The binder covers a surface of strands and loops, edged by a helix, on a nuclear transport factor 2 family protein from Brochothrix thermosphacta. This surface mixes hydrophobic side chains with charged ones, and a 70-residue helical minibinder meets it mainly through its first and third helices. All structures and binding effects here are predicted by computation, not measured in a laboratory.

Target: MTIQLPDSVRNYFQASNTYESDILLDCFVEDAIFDDIGTIYTGRVAIKNHLVQENNDLNTHTSILKGVKVKDDYLVTAKVSGDFAGSPINFNFLFTTKNEKISKIKISLVD

Starting binder: MEFTSKDRFSFLAALSTLLEQRDDEDVSPEERRELTREAREMIREFRTNFPEHLTPEMLELIDRVERLIQ

The predicted pose of the binder on its target:
Amino acid sequence: MTIQLPDSVRNYFQASNTYESDILLDCFVEDAIFDDIGTIYTGRVAIKNHLVQENNDLNTHTSILKGVKVKDDYLVTAKVSGDFAGSPINFNFLFTTKNEKISKIKISLVD
Amino acid sequence: MEFTSKDRFSFLAALSTLLEQRDDEDVSPEERRELTREAREMIREFRTNFPEHLTPEMLELIDRVERLIQ
Repeated sequence: MTIQLPDSVRNYFQASNTYESDILLDCFVEDAIFDDIGTIYTGRVAIKNHLVQENNDLNTHTSILKGVKVKDDYLVTAKVSGDFAGSPINFNFLFTTKNEKISKIKISLVD
Repeated sequence: MEFTSKDRFSFLAALSTLLEQRDDEDVSPEERRELTREAREMIREFRTNFPEHLTPEMLELIDRVERLIQ
């Protein structure tokens, strides 16, 4: 298996898959940044609202494929399936943590 | 014209498929041509209908895919 991921990162994926918005909100620091392939969401409330709407709209499920530590960050490759043509997609999630919570996620397509 | 989460994910899925197909020997030449045609059409429609969603990072991704399918 991959390296051990912080609780906040594991909880992010768990809450995303169970659609538990309060738990998802609590994964982030208040001023967290979510960079979705160049589209920026600022603040954990905005991030939660975006993720909940997106996950519900698409009935998403995310499976972690691997995770590695890159300097002080965690790079997680995950497969996202849902109600969209061409499902599933592999994404890279680069997590930065602060005070044991997520302060930034940068999403990109694999390769 | 509304740009939905489904539109965005379907677009990204088409791009991801082409990036992954480059190395996938199980995809037939005929299937690859079909995926390429669909991806080109989706890119054209995205540029036409949702230009405000073409961030610099999205544009670089599109350019990368277009070079692969030329």

The starting binder is the first working design, and each mutant is compared with the working design it comes from. Residues are the binder's unless marked as the target's.

## Mutant 1

Problem: What do L12→S and A13→V do in helix 1?

Solution: Predicted binding is greatly reduced, and no reliable pose emerges. L12 originally rests on target I37, F91 and L109, and A13 on target F84, G86 and I89. Serine may remove hydrophobic contact, or valine may crowd the loop.

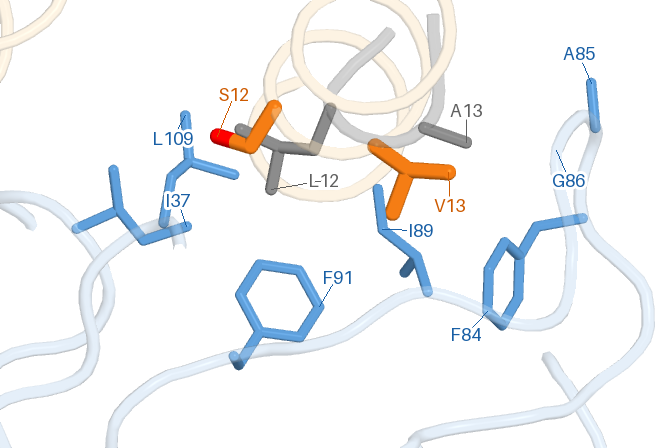
L12→S and A13→V near target I37, F84, I89 and F91, with old side chains gray, new ones orange and target residues blue. Here and below, any dashes link polar atoms that lie close in one sampled model; the discussion ignores those that don't recur across predictions.

## Mutant 2

Problem: How does A13→H fare alongside E57→D and R64→K in helix 3?

Solution: The mutant badly underperforms in silico, and its placement is uncertain. Histidine may be too bulky beside target G86, but the contacts of E57 with target K106 and R64 with target D111 could also be disturbed.

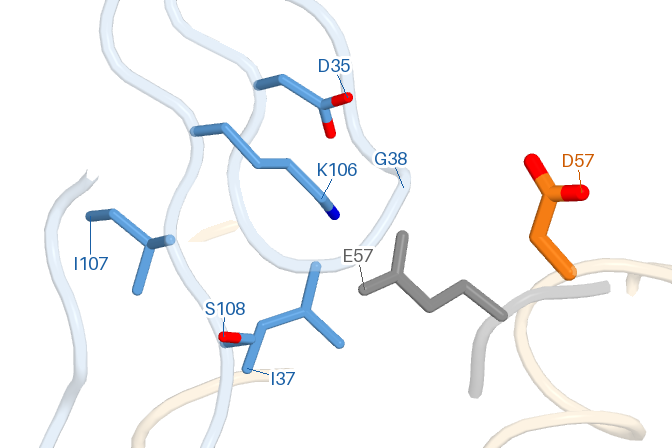
E57→D, overlaid on the earlier pose, near target D35, G38 and K106.

## Mutant 3

Problem: What follows from S10→A, L19→F and E38→R?

Solution: Predicted binding is improved, making this the working design. L19 only grazes the target, whereas the broader F19 lies against target L109 and D111, a plausible but unisolated benefit. A10 gives up serine's hydrogen bond to target A85, and position 38 makes no lasting contact. R22 gains a hydrogen bond to the backbone of target D111.

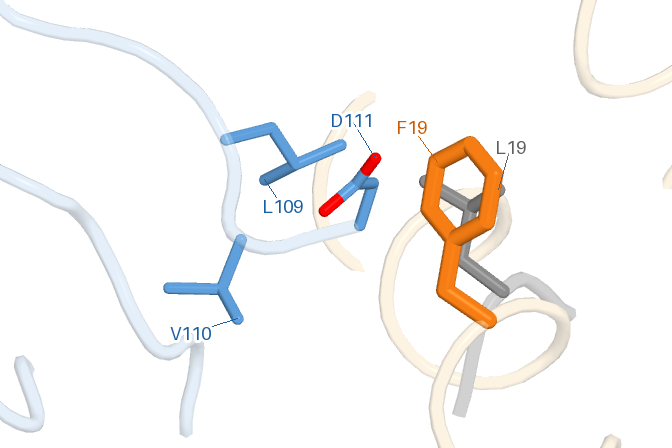
L19→F beside target L109, V110 and D111.

## Mutant 4

Problem: What is the effect of E57→L?

Solution: The predicted effect is negative. Leucine touches target I37 and G38, but loses the salt bridge to target K106 and the hydrogen bond to the backbone of target G38. These losses apparently outweigh escaping the like charge of target D35.

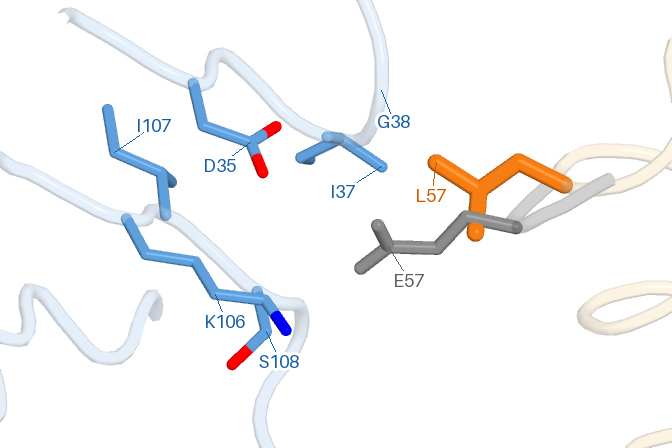
E57→L among target D35, I37, G38 and K106.

## Mutant 5

Problem: And E57→D on its own?

Solution: This substitution is predicted to boost binding and is carried forward. Aspartate keeps the bridge to target K106 and settles against target I37 and G38, though without the hydrogen bond. Neighbouring M58 now reaches target I37. A shorter acid seems to fit more snugly.

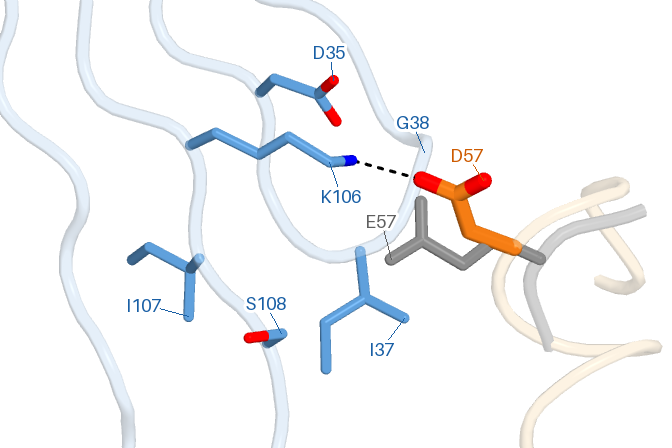
E57→D among target D35, I37, G38 and K106.

## Mutant 6

Problem: How do A13→E, R22→F and D57→L combine?

Solution: They are predicted to diminish binding sharply, leaving no dependable pose. Leucine cannot pair with target K106, phenylalanine lacks arginine's hydrogen-bonding group for target D111, and glutamate brings charge beside target I89. Any of these could contribute.

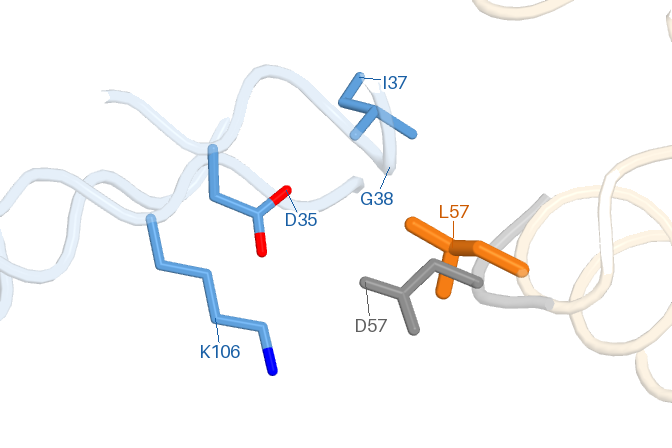
D57→L near target D35, I37, G38 and K106.

## Mutant 7

Problem: What happens with Q21→M and M58→E?

Solution: The pair underperforms in silico. Position 21 stays clear of the target, and E58 only brushes target I37, where methionine sits firmly. Yet D57 gains a hydrogen bond to target G38 and R64 meets target D111, so the contacts give no clear cause.

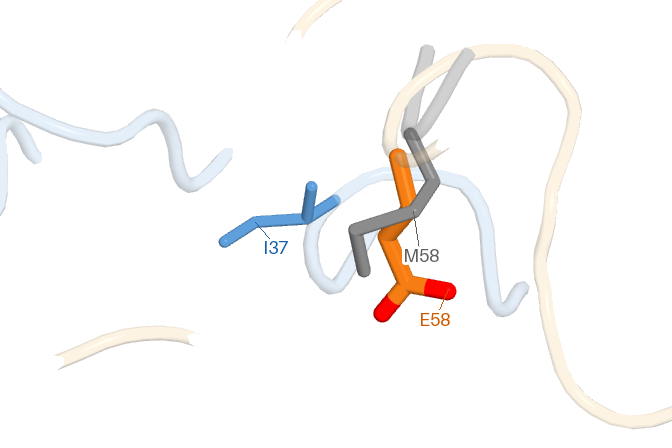
M58→E beside target I37.

## Mutant 8

Problem: What comes of K6→L, F9→M and A13→E in helix 1?

Solution: The predicted effect is strongly negative. F9 spans target E54, L58, F84, I89 and F91; methionine misses the first and fourth. L6 trades target D83 for F84, and E13 still touches target G86 and I89. Thinner packing and a poorly placed charge are both plausible costs.

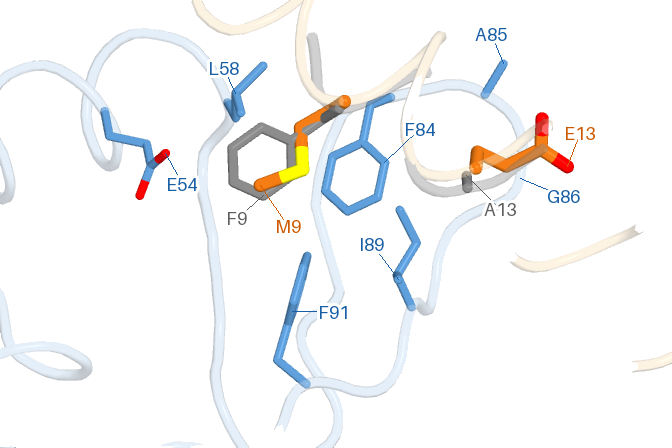
F9→M and A13→E near target L58, F84, I89 and F91.

## Mutant 9

Problem: How does the design respond to D7→S, T17→A and L61→A?

Solution: It outperforms in silico and becomes the working design. Positions 7 and 17 make no steady contact. A61 largely withdraws from target L109, while L12 and L15 move onto it and E20 hydrogen-bonds to target N90. The smaller residue may let helix 1 seat better, though its share is unknown.

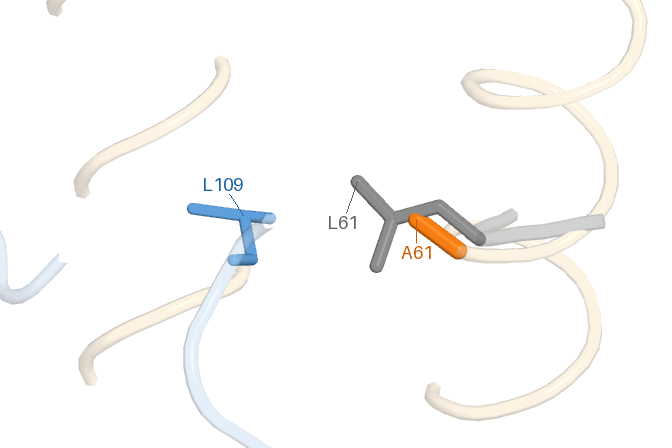
L61→A beside target L109.

## Mutant 10

Problem: What do F9→W and F19→I bring?

Solution: Predicted binding is much reduced. The binder shifts, with tryptophan reaching target V80, F93 and I107, hydrogen-bonding to target D36 and leaving target L58 and F84. I19 loses phenylalanine's hold on target L109 and D111. The larger ring may not suit the original seat.

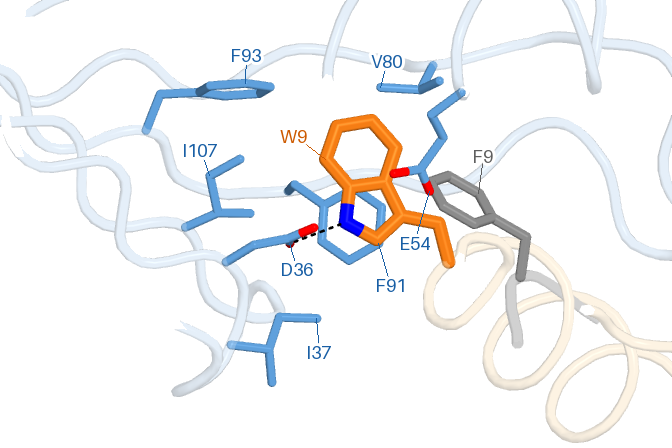
F9→W near target D36, V80, F91 and F93.

## Mutant 11

Problem: What does R47→K do in helix 2?

Solution: It is predicted to diminish binding greatly. Neither side chain holds any target contact, yet the pose moves, taking S5 and K6 off target L58. The contacts at position 47 do not explain this.

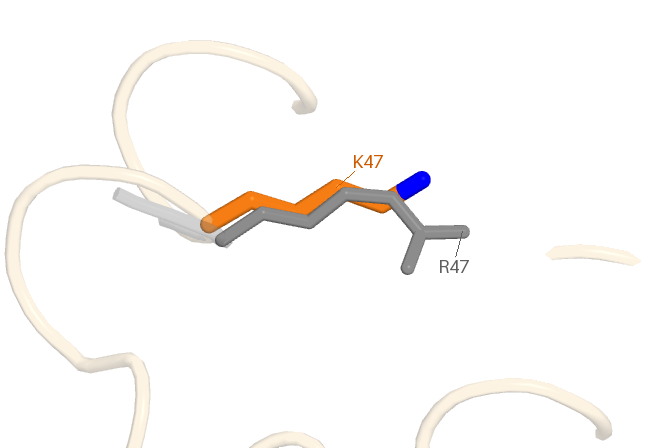
R47→K, with the old binder overlaid on the new pose and no target residue close enough to draw.

## Mutant 12

Problem: What is the result of A13→G?

Solution: Predicted binding is essentially unchanged, and the working design keeps alanine. Glycine retains only faint contact with target G86 and I89, and F9 loses target I89. Smallness may matter more here than the methyl group's packing.

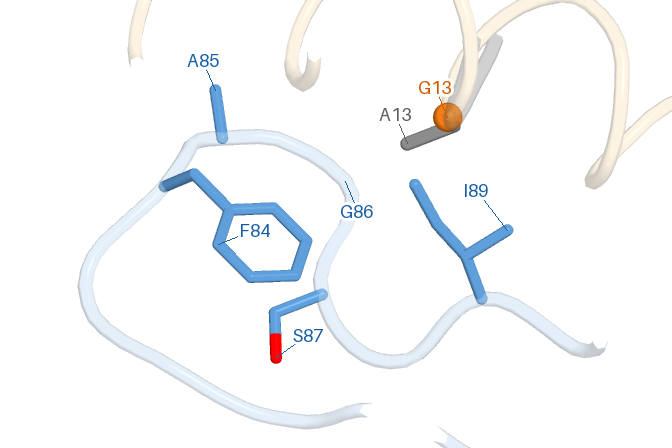
A13→G beside target F84, G86 and I89.

## Mutant 13

Problem: How does D57→Q compare?

Solution: The predicted effect is heavily negative. Neutral glutamine still touches target I37 and G38, but loses the hydrogen bond and the bridge to target K106. As with leucine, the missing charge is a likely cause, although the accompanying pose shift also appears with R47→K.

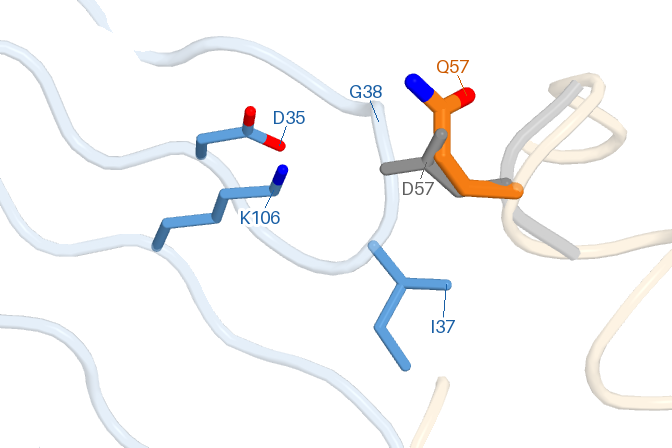
D57→Q near target D35, I37, G38 and K106.

## Mutant 14

Problem: What follows from L15→A and S16→I in helix 1?

Solution: The mutant underperforms in silico by a wide margin. A15 loses leucine's contact with target L109, which I16 takes up where serine barely reaches. The binder moves and L12 leaves target I37, suggesting that bulk at 16 cannot replace bulk at 15.

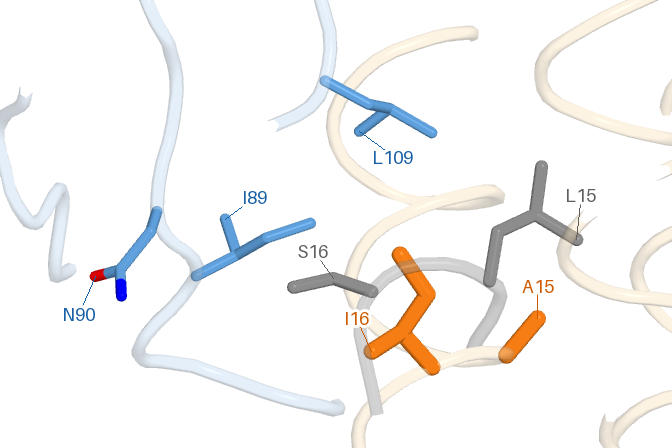
L15→A and S16→I near target I89, N90 and L109.

## Mutant 15

Problem: How do L12→F and L15→G fare?

Solution: Predicted binding is severely reduced. In a shifted pose, F12 keeps target F91 but swaps target I37 and L109 for I89, and G15 touches nothing. Both leucine contacts with target L109 vanish, and glycine may also loosen the helix.

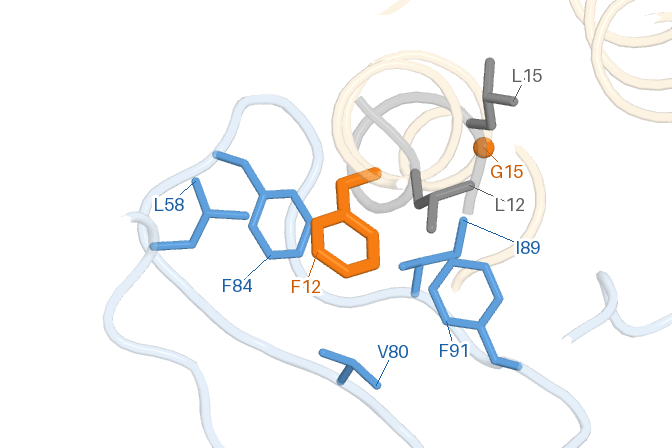
L12→F and L15→G near target I89 and F91, with the old binder overlaid on the new pose.

## Mutant 16

Problem: What about L15→F alone?

Solution: This substitution is predicted to diminish binding steeply. Phenylalanine rests on target L109 just as leucine does, so the contacts offer no explanation. The rigid ring may simply fit less well.

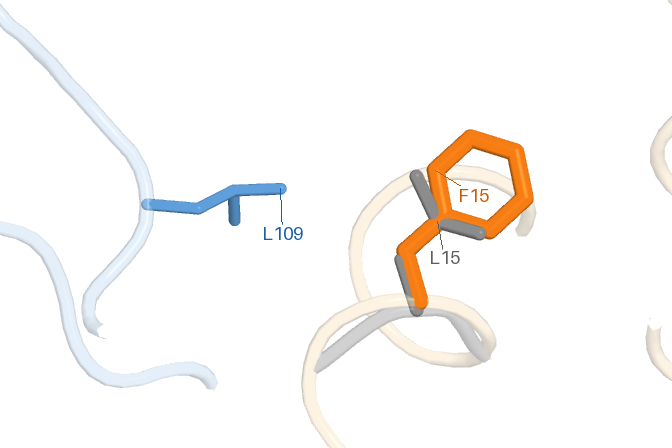
L15→F beside target L109.

## Mutant 17

Problem: What is the outcome of F9→W, L12→N and S16→Y?

Solution: The predicted effect is markedly negative. W9 keeps phenylalanine's partners and adds target V80, while Y16 hydrogen-bonds to target N90 as E20 lets go. N12 loses target I37 and puts a polar amide against target F91 and L109. Crowding or buried polarity may outweigh the added contacts.

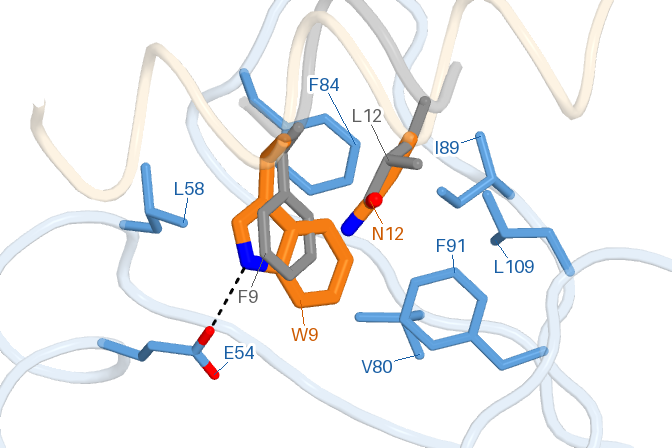
F9→W and L12→N near target E54, V80, F91 and L109.

## Mutant 18

Problem: What do M58→E and R64→K do together?

Solution: The pair outperforms in silico and is kept. E58 lies against target I37 as methionine does, and K64 preserves arginine's salt bridge to target D111 with less packing. These small differences do not explain the gain. Since M58→E also appears in mutant 7, its value may depend on context.

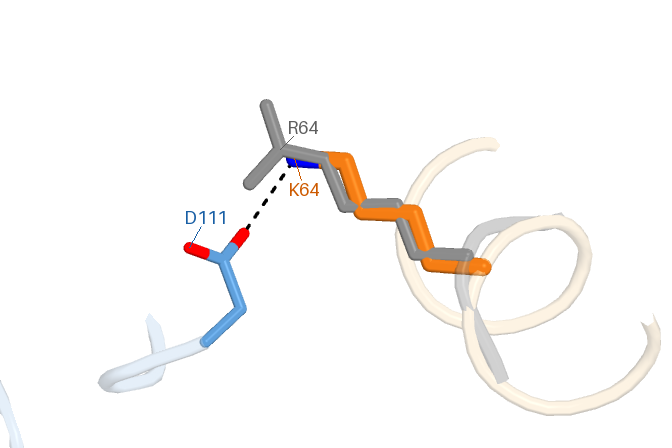
R64→K beside target D111.

## What the target wants

Mutant 18 is the best design overall, with a confidently modelled interface and far better predicted binding than the start. It carries D7→S, S10→A, T17→A, L19→F, E38→R, E57→D, M58→E, L61→A and R64→K.

Final binder: MEFTSKSRFAFLAALSALFEQRDDEDVSPEERRELTRRAREMIREFRTNFPEHLTPDELEAIDKVERLIQ

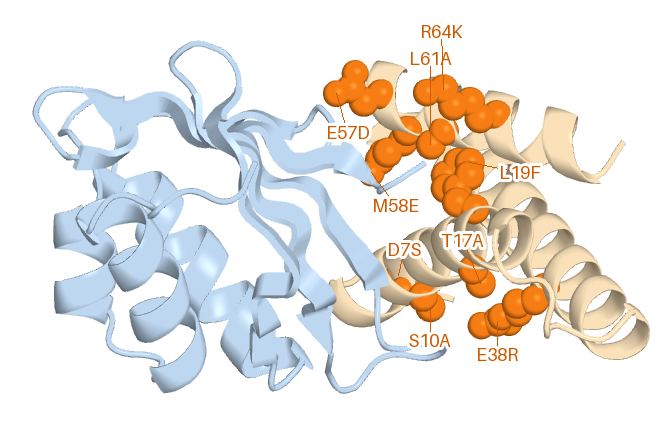
The final complex, with the target pale blue, the binder pale orange and side chains that differ from the start as orange spheres.

The predictions favor a closely fitted hydrophobic face on helix 1: phenylalanine at 9 against target L58, F84, I89 and F91, leucine at 12 against target I37, F91 and L109, and leucine at 15 and phenylalanine at 19 beside target L109. Position 13, next to target G86, is best kept to alanine or glycine.

Around that face, they favor an acid at 57, preferably aspartate, facing target K106. The best design also pairs R8 with target D36, E20 with target N90, and R22 and K64 with target D111, though none of these is tested alone.

The predictions argue against a neutral residue at 57, phenylalanine at 15 and, for unclear reasons, lysine at 47. Evidence from combined substitutions also warns against resizing 9, making 12 polar, enlarging 13 or 16, and shrinking 15.